Our target is 5-formyltetrahydrofolate cyclo-ligase, from Bacillota, and the binder is a minibinder of 82 residues.

The target sequence: MAEAKRLLREKVLSLRAAMNRDERTMYSQKIQGLVTQTPEFLEANTIMLFLNFRDEIETTELTQQVLDLGKRLVLPRCAPKGMLILSQIRDLEKDIEPGRWGIREPKLEGLTRVLPEEIDCIVVPGVAFDRQGNRLGYGGGYYDRLFERVRETTPKIALAFHCQIVESIPVEVYDKKIDALITERGIMRFD

The starting binder: SELEEKEELIDQLIDYAYKYGVEFEDFLEENASPSSKEALENFKVGLAAVMVRGAPIPAEEFTLDQLEEFLELGKKLEKRKQ

The predicted pose of the binder on its target:
Amino acid sequence: MAEAKRLLREKVLSLRAAMNRDERTMYSQKIQGLVTQTPEFLEANTIMLFLNFRDEIETTELTQQVLDLGKRLVLPRCAPKGMLILSQIRDLEKDIEPGRWGIREPKLEGLTRVLPEEIDCIVVPGVAFDRQGNRLGYGGGYYDRLFERVRETTPKIALAFHCQIVESIPVEVYDKKIDALITERGIMRFD
Amino acid sequence: SELEEKEELIDQLIDYAYKYGVEFEDFLEENASPSSKEALENFKVGLAAVMVRGAPIPAEEFTLDQLEEFLELGKKLEKRKQ
Repeated sequence: MAEAKRLLREKVLSLRAAMNRDERTMYSQKIQGLVTQTPEFLEANTIMLFLNFRDEIETTELTQQVLDLGKRLVLPRCAPKGMLILSQIRDLEKDIEPGRWGIREPKLEGLTRVLPEEIDCIVVPGVAFDRQGNRLGYGGGYYDRLFERVRETTPKIALAFHCQIVESIPVEVYDKKIDALITERGIMRFD
Repeated sequence: SELEEKEELIDQLIDYAYKYGVEFEDFLEENASPSSKEALENFKVGLAAVMVRGAPIPAEEFTLDQLEEFLELGKKLEKRKQ
């Protein structure tokens, strides 16, 4: 199980890394545009997003658009022992650290804590996705634990490139499914 | 090289973190020397970044002595769990 997941991560990350920069930007712009057209996004007041790292789908424009629309933007900060600290962000330049360890995160100074149950829509990253709504992350279980704390009705939307879709992801008993996956080819919704 | 040696130690520590989860971090907190406490906090943040987003832990942030201490503690935990 763990070895199969590791090999799958390596394969998919290699495929994503092979995408050239212009293609990544073009697809990212399309994906971000699709997100803003969804009922889940339109109806949400408090939206959790992520800021892209390395060759992930680019999300900076989407995070700014959430602020521009007067919605409440929430971003995660990595913390020890399986914890994501959730903070409201009012200004991407003032409230974000430039990336300790390479990930842009809410500053610890002046952190505005948000409870998971306050989130109306959660937008998530991942390494690989299948057509049954399974998500493969980096193996720490951080988002899976967060999913247990958000409201059961809170939509979980994944953003990824089409090349990150695989035939099957090995599942654990406690793994949570996502509700939708958005790629440059469109929106896939799961039961 | 020293950098390569640190990177190998960090990889082994990451393996312990995946294997033992929160228990590994608890064990380090309980047993690390007082002089290593700041390095340990930085290392735990680095583990979180690896596990959430795949961000590498920068080897230049740590000394060989610090990483060897953490690895020794990982081996002690493993022995207890045996």

Everything I show you, the structures and the changes in binding alike, is computed; none of it has been measured.

Trial 1 is A55V, in the loop that follows the binder's third helix. In the baseline, which for now is the starting design, A55 packs against two target residues, F53 and I103. The mutation keeps the side chain greasy and makes it a little larger. A55V against the baseline, predicted binding: advantage to the baseline, by a clear margin. The baseline stays as it is. V55 still sits on F53 and I103 and even adds the target's W101, so the loss isn't for want of contact at this position. What does disappear is the packing of the neighbouring binder residue R53 on F53. Perhaps the extra bulk disturbs that neighbour, but this is only an inference.

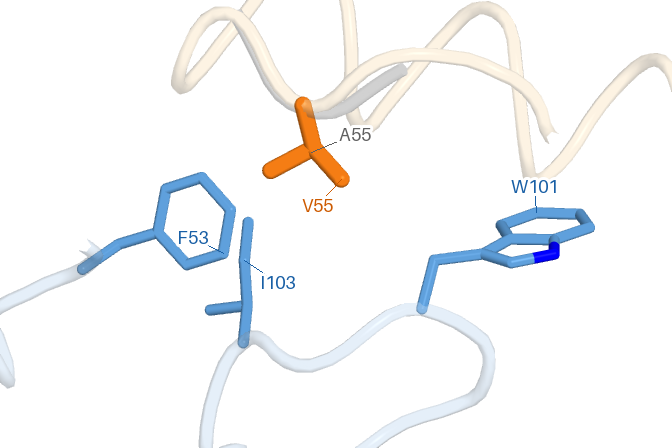
Close-up of A55V, old side chain in gray and new one in orange, with the target's F53, W101 and I103 in blue. These views use one predicted model apiece and draw its polar contacts as dashes; the text goes by what most predictions agree on, which may be fewer bonds.

Trial 2 makes three mutations at once, E25Y/A48W/R53I. E25, on helix 2, packs on the target's K81 and its side chain hydrogen-bonds to the K81 backbone. A48, on helix 3, packs against C78, A79 and Y142. R53, at the end of helix 3, forms a salt bridge with the target's E56, hydrogen-bonds to the backbone of L51, and packs on F53 and I103. Under this variant, interaction with the target is predicted to be strongly disfavoured, and we keep the baseline. The model can't settle on a placement for the variant, so there are no new contacts to read. One plausible reason is that two charged residues facing oppositely charged partners, K81 and E56, are replaced by uncharged ones. The tryptophan at 48 may matter as well, and the trial can't separate the three.

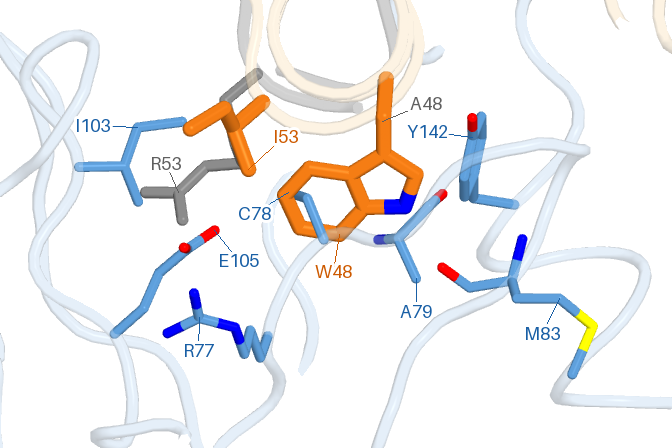
Close-up of A48W and R53I, with the variant laid onto the earlier design's pose and the target's R77, C78, A79, M83, I103, E105 and Y142 drawn.

Trial 3 is L77F, on the binder's fourth helix. L77 has no steady contact with the target, so here we swap one greasy side chain for an aromatic one away from the interface. The predicted outcome of L77F is no real change in binding to the target, and the baseline is kept. F77 doesn't touch the target either. The binder's F62 picks up some packing on W101, but that brings no predicted advantage. The simplest reading is that position 77 lies too far from the target to matter much.

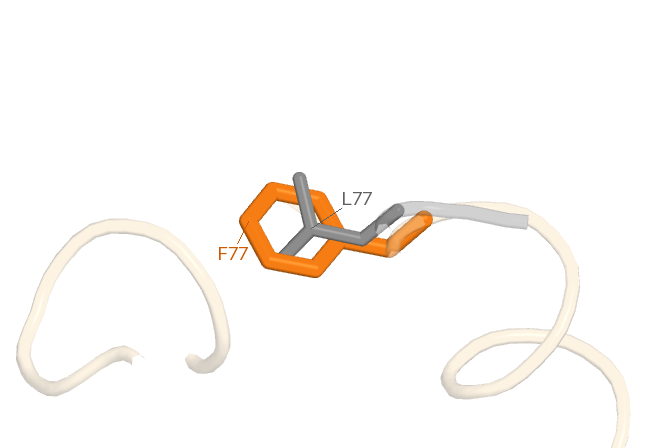
Close-up of L77F, with no target residue close enough to be drawn.

Trial 4 returns to position 55 with A55L. The alanine is still there in the baseline, packing on F53 and I103, and leucine is larger again than the valine we tried before. A55L against the baseline, predicted binding: a large advantage to the baseline, which stays. L55 touches F53, W101 and I103, the same three residues V55 reached, while the binder's A49 loses its packing on W101. So with the rest of this baseline unchanged, the predictions get worse as the side chain at 55 grows. My inference is that there is little spare room here.

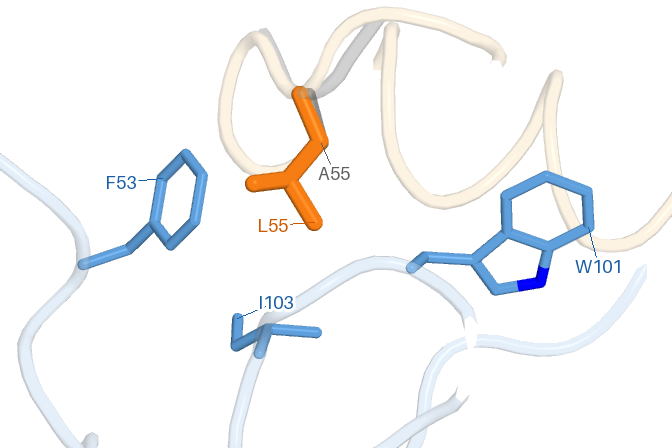
Close-up of A55L, with the target's F53, W101 and I103 drawn.

Trial 5 is V45H, on helix 3. V45 packs on the target's P80 and W101, a purely greasy contact, and histidine brings an aromatic ring that can also hydrogen-bond. Under the V45H variant, interaction with the target is predicted to be favoured, clearly so, and H45 joins the baseline. The new side chain hydrogen-bonds to the backbone of C78 and to E105, and packs on C78 and W101. It gives up P80. The likely reason is that this spot offers polar partners beside the aromatic W101, and valine can use only the greasy part.

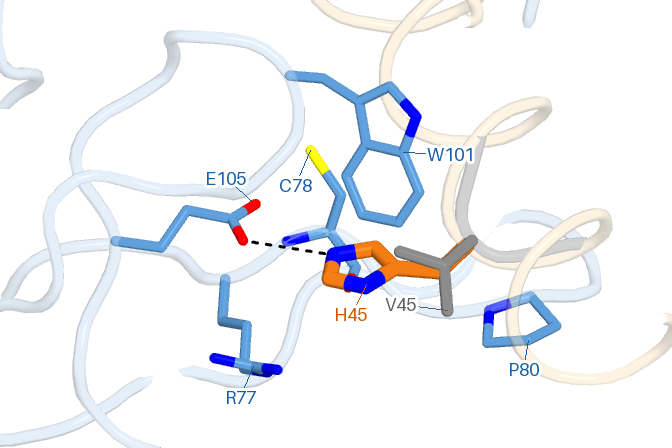
Close-up of V45H, with the target's R77, C78, P80, W101 and E105 drawn.

Trial 6 is I57V, in the loop after helix 3. I57 makes only marginal contact with the target's W101, and valine is the same kind of side chain, one carbon shorter. The predicted outcome of I57V is a loss of binding to the target, a plain one, and I57 stays. V57 no longer holds any steady contact with the target. A shorter side chain that falls short of W101 fits the direction of the result, though so faint a contact hardly accounts for its size.

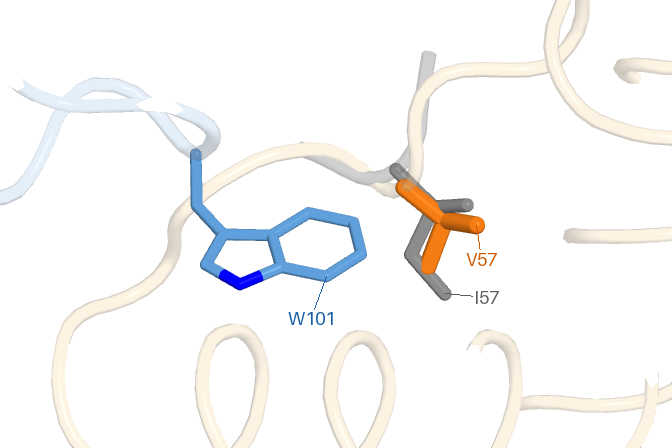
Close-up of I57V, with the target's W101 drawn.

Trial 7 is a triple, H45Y/R53S/P56Q. H45 has the hydrogen bonds to the C78 backbone and to E105 that we have just seen, plus its packing on C78 and W101. R53 has its salt bridge with E56, its hydrogen bond to the L51 backbone and packing on I103. P56 packs on the target's R54. The triple against the baseline, predicted binding: a clear advantage to the baseline, so all three residues stay. Y45 keeps a hydrogen bond to E105 and packs on R100, W101 and E105, but the bond to C78 is gone. S53 merely packs on F53, and Q56 makes only glancing contact with R54 and W101. Elsewhere, A48 loses C78 and A79. Losing the charge that pairs with E56 is a reasonable suspect, but the three mutations came together and we can't assign the blame.

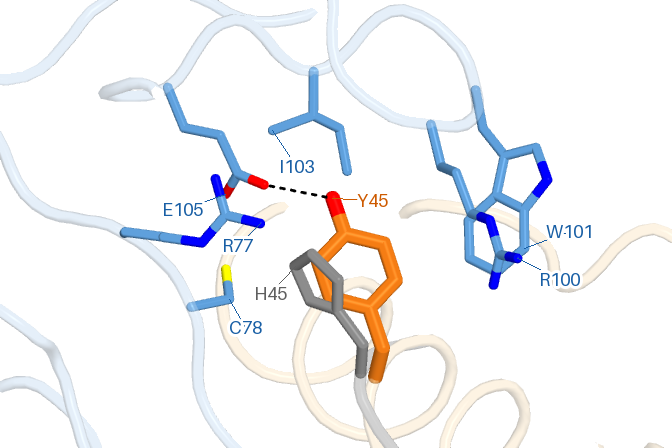
Close-up of H45Y, with the target's R77, C78, R100, W101, I103 and E105 drawn.

Trial 8 is E25D, back on helix 2. E25 packs on K81 and its side chain hydrogen-bonds to the K81 backbone. Aspartate carries the same negative charge on a shorter side chain. Under the E25D variant, interaction with the target is predicted to be essentially unaffected, and the baseline keeps its glutamate. D25 makes the same hydrogen bond and the same packing. Presumably what counts here is an acid near the positively charged K81, and either length will do.

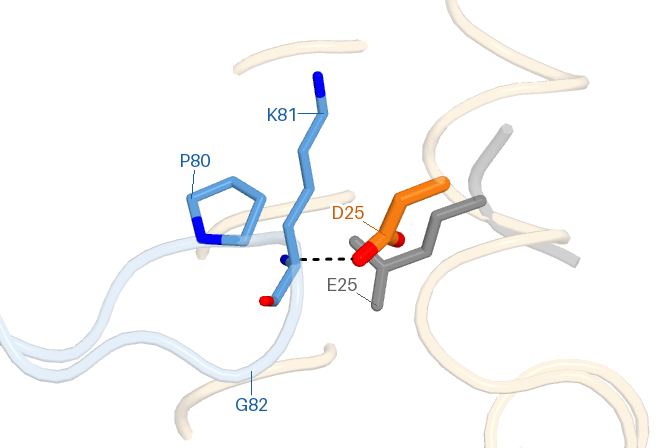
Close-up of E25D, with the target's P80, K81 and G82 drawn.

Trial 9 is N42Y/G46V/A48H, all on helix 3. N42 hydrogen-bonds to the target's R100, G46 just grazes W101, and A48 packs on C78, A79 and Y142. All three replacements are larger than what they replace. The predicted outcome of the triple is a large loss of binding to the target, and the baseline is unchanged. The model finds no placement it trusts, so we have no contacts to explain the result. Added bulk on a helix that lies close against the target is a fair guess, but which mutation does the harm stays open.

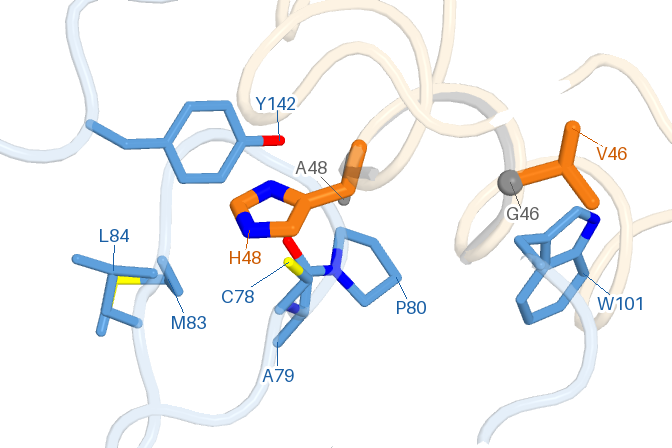
Close-up of G46V and A48H, with the variant laid onto the earlier design's pose and the target's C78, A79, P80, M83, L84, W101 and Y142 drawn.

Trial 10 is H45K/G46F/G54W. H45 has its two hydrogen bonds and its packing on C78 and W101. G46 grazes W101, and G54, just past the end of helix 3, comes lightly against F53, R54 and Y138. The triple against the baseline, predicted binding: a large advantage to the baseline, which we carry on with. Again the variant's pose is too uncertain to read. Two glycines become large aromatic residues right beside the target, and crowding is the natural suspicion. Whether lysine at 45 would be acceptable by itself, this trial can't say.

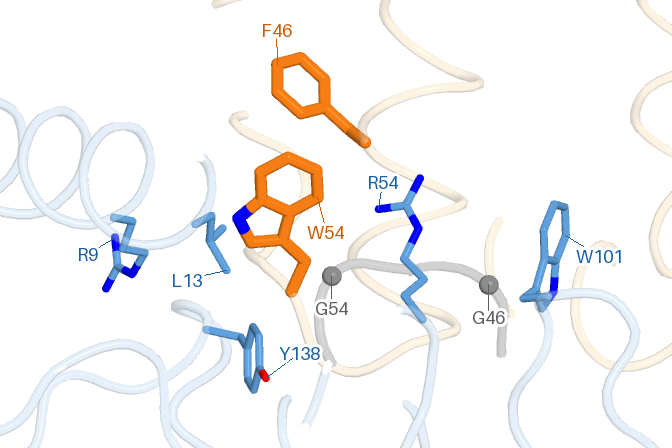
Close-up of G46F and G54W, with the target's R9, L13, R54, W101 and Y138 drawn.

Trial 11 is A49L/V52A/A55V. A49 makes only slight contact with C78, W101 and I103. V52 packs on C78, L84, Y142 and Y143, and A55 on F53 and I103. So one side chain grows a lot, one shrinks, and the valine we met in the first trial comes back in new company. Under this variant, interaction with the target is predicted to be favoured, again clearly, and all three mutations enter the baseline. L49 now packs firmly on C78, W101 and I103. A52 keeps only Y142, and V55 holds the same two residues as the alanine did. There are costs, since N42 loses its hydrogen bond to R100 and H45 its packing on C78 and W101. The larger greasy surface at 49 is the likeliest benefit, but nothing here isolates it.

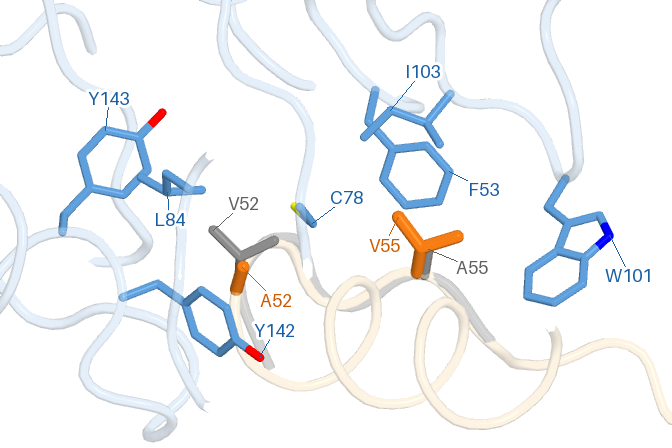
Close-up of V52A and A55V, with the target's F53, C78, L84, W101, I103, Y142 and Y143 drawn.

Trial 12 is A52Q. A52 packs on the target's Y142, and glutamine is longer and polar. The predicted outcome of A52Q is a large loss of binding to the target, so A52 stays. Q52 actually touches more of the target, namely C78, L84 and Y142. Over on helix 2, though, E25 loses its contacts with K81, and E29 loses its salt bridge with the same lysine. A polar side chain set among mostly greasy neighbours is probably a poor match.

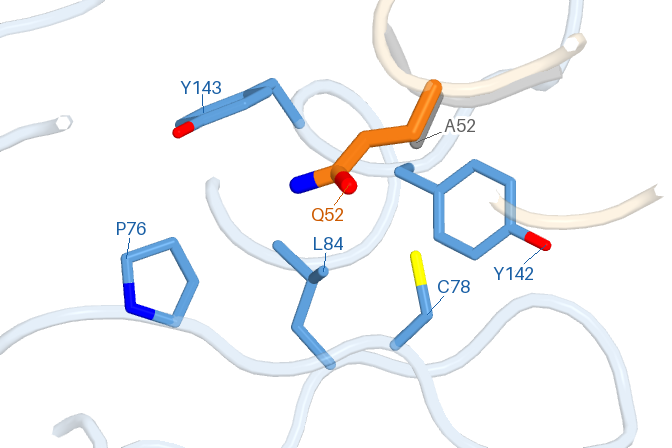
Close-up of A52Q, with the target's P76, C78, L84, Y142 and Y143 drawn.

Trial 13 is G54I/E61Q/F62Y, all in loops. G54 lightly touches F53 and Y138, while E61 and F62 both pack on W101. The triple against the baseline, predicted binding: a large advantage to the baseline, which is kept. No trustworthy pose comes out, so the contacts can't tell us why. Glycine to isoleucine is the biggest change in size, and bulk at 54 may be a problem, but that remains a guess.

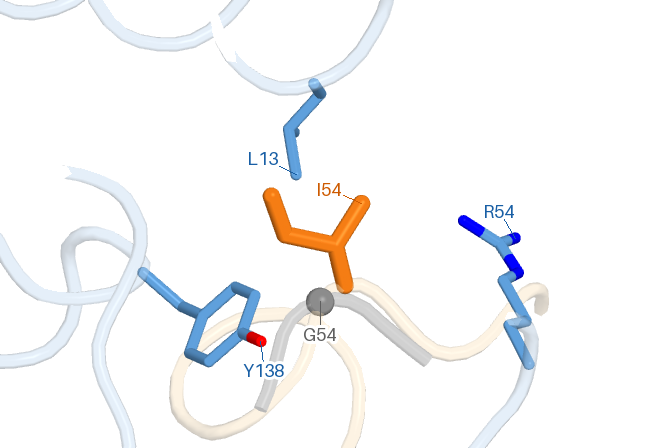
Close-up of G54I, with the target's L13, R54 and Y138 drawn.

Trial 14 is Y18E/E25Q/K44R. The side chain of Y18, on helix 1, hydrogen-bonds to the backbone of Y138, and the residue packs on G139. E25 packs on P80 and K81 and hydrogen-bonds to the K81 backbone. K44 packs on P80. Under this variant, interaction with the target is predicted to be strongly disfavoured, and the baseline holds. E18 and Q25 both end up without steady contact with the target. R44 still packs on P80, with its positive charge close to that of K81. The likeliest reason is the loss of two anchoring side chains at once, though their shares can't be separated.

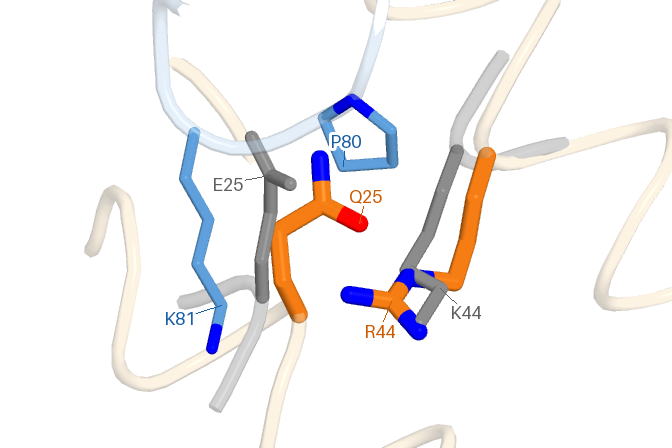
Close-up of E25Q and K44R, with the target's P80 and K81 drawn.

Trial 15 is M51F/A52V/F62I. M51 packs on Y142 and shares a backbone-to-backbone hydrogen bond with G140, A52 packs on Y142, and F62 packs on W101. Note that A52V restores the residue the starting design had. The predicted outcome of the triple is a large loss of binding to the target, and the baseline stands. The model has no confidence in the pose, so the contacts give no explanation. Valine at 52 may fit less well now that 49 is a leucine, but M51F and F62I are equally open to suspicion.

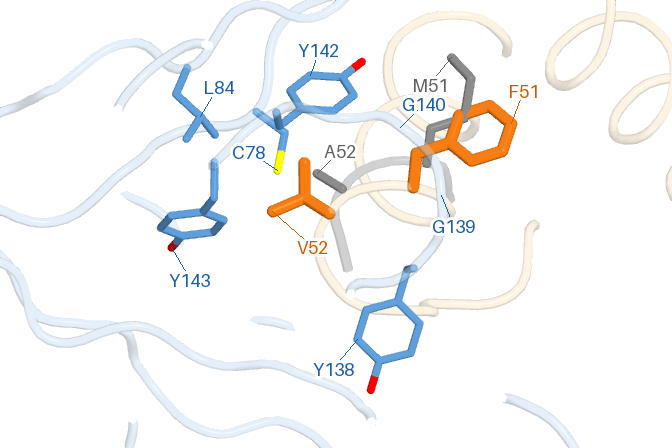
Close-up of M51F and A52V, with the target's C78, L84, Y138, G139, G140, Y142 and Y143 drawn.

That makes the baseline after trial 11 our best design. It carries V45H, A49L, V52A and A55V, and it is predicted to bind far better than the starting design.

The best design: SELEEKEELIDQLIDYAYKYGVEFEDFLEENASPSSKEALENFKHGLALVMARGVPIPAEEFTLDQLEEFLELGKKLEKRKQ

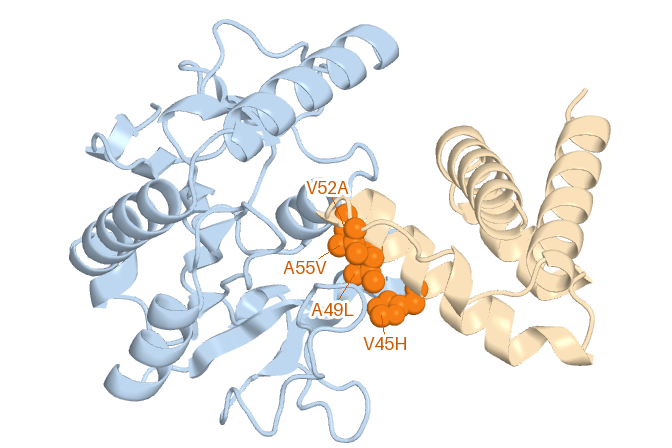
The whole final complex, with the target in pale blue, the binder in pale orange and the side chains that differ from the start as orange spheres.

So what does this target want from a binder? The predictions favour acids on helix 2, facing K81. E25, D26 and E29 all serve there; at 25 aspartate does as well as glutamate, while the uncharged replacements appear only in losing combinations. They favour Y18, which reaches the Y138 backbone, and R53, which pairs with E56, though both were replaced only alongside other residues.

In the middle of helix 3, position 45 wants a side chain that can pack and hydrogen-bond, and histidine beats valine there in a direct comparison. Position 49 seems to suit a large greasy residue against C78, W101 and I103, with the caveat that leucine arrived in company. Around W101, keep I57, P58, E61 and F62; of these, only I57 has been tested alone, and even trimming it to valine costs predicted binding.

As for what to avoid, be wary of bulk at 46, 48 and 54, where every larger residue tried sits in a losing combination. Keep glutamine out of 52, where alanine serves the best design. And treat 55 with care: valine and leucine each lose as single mutations in the earlier background, yet valine belongs to the winning triple. The right residue there appears to depend on its neighbours.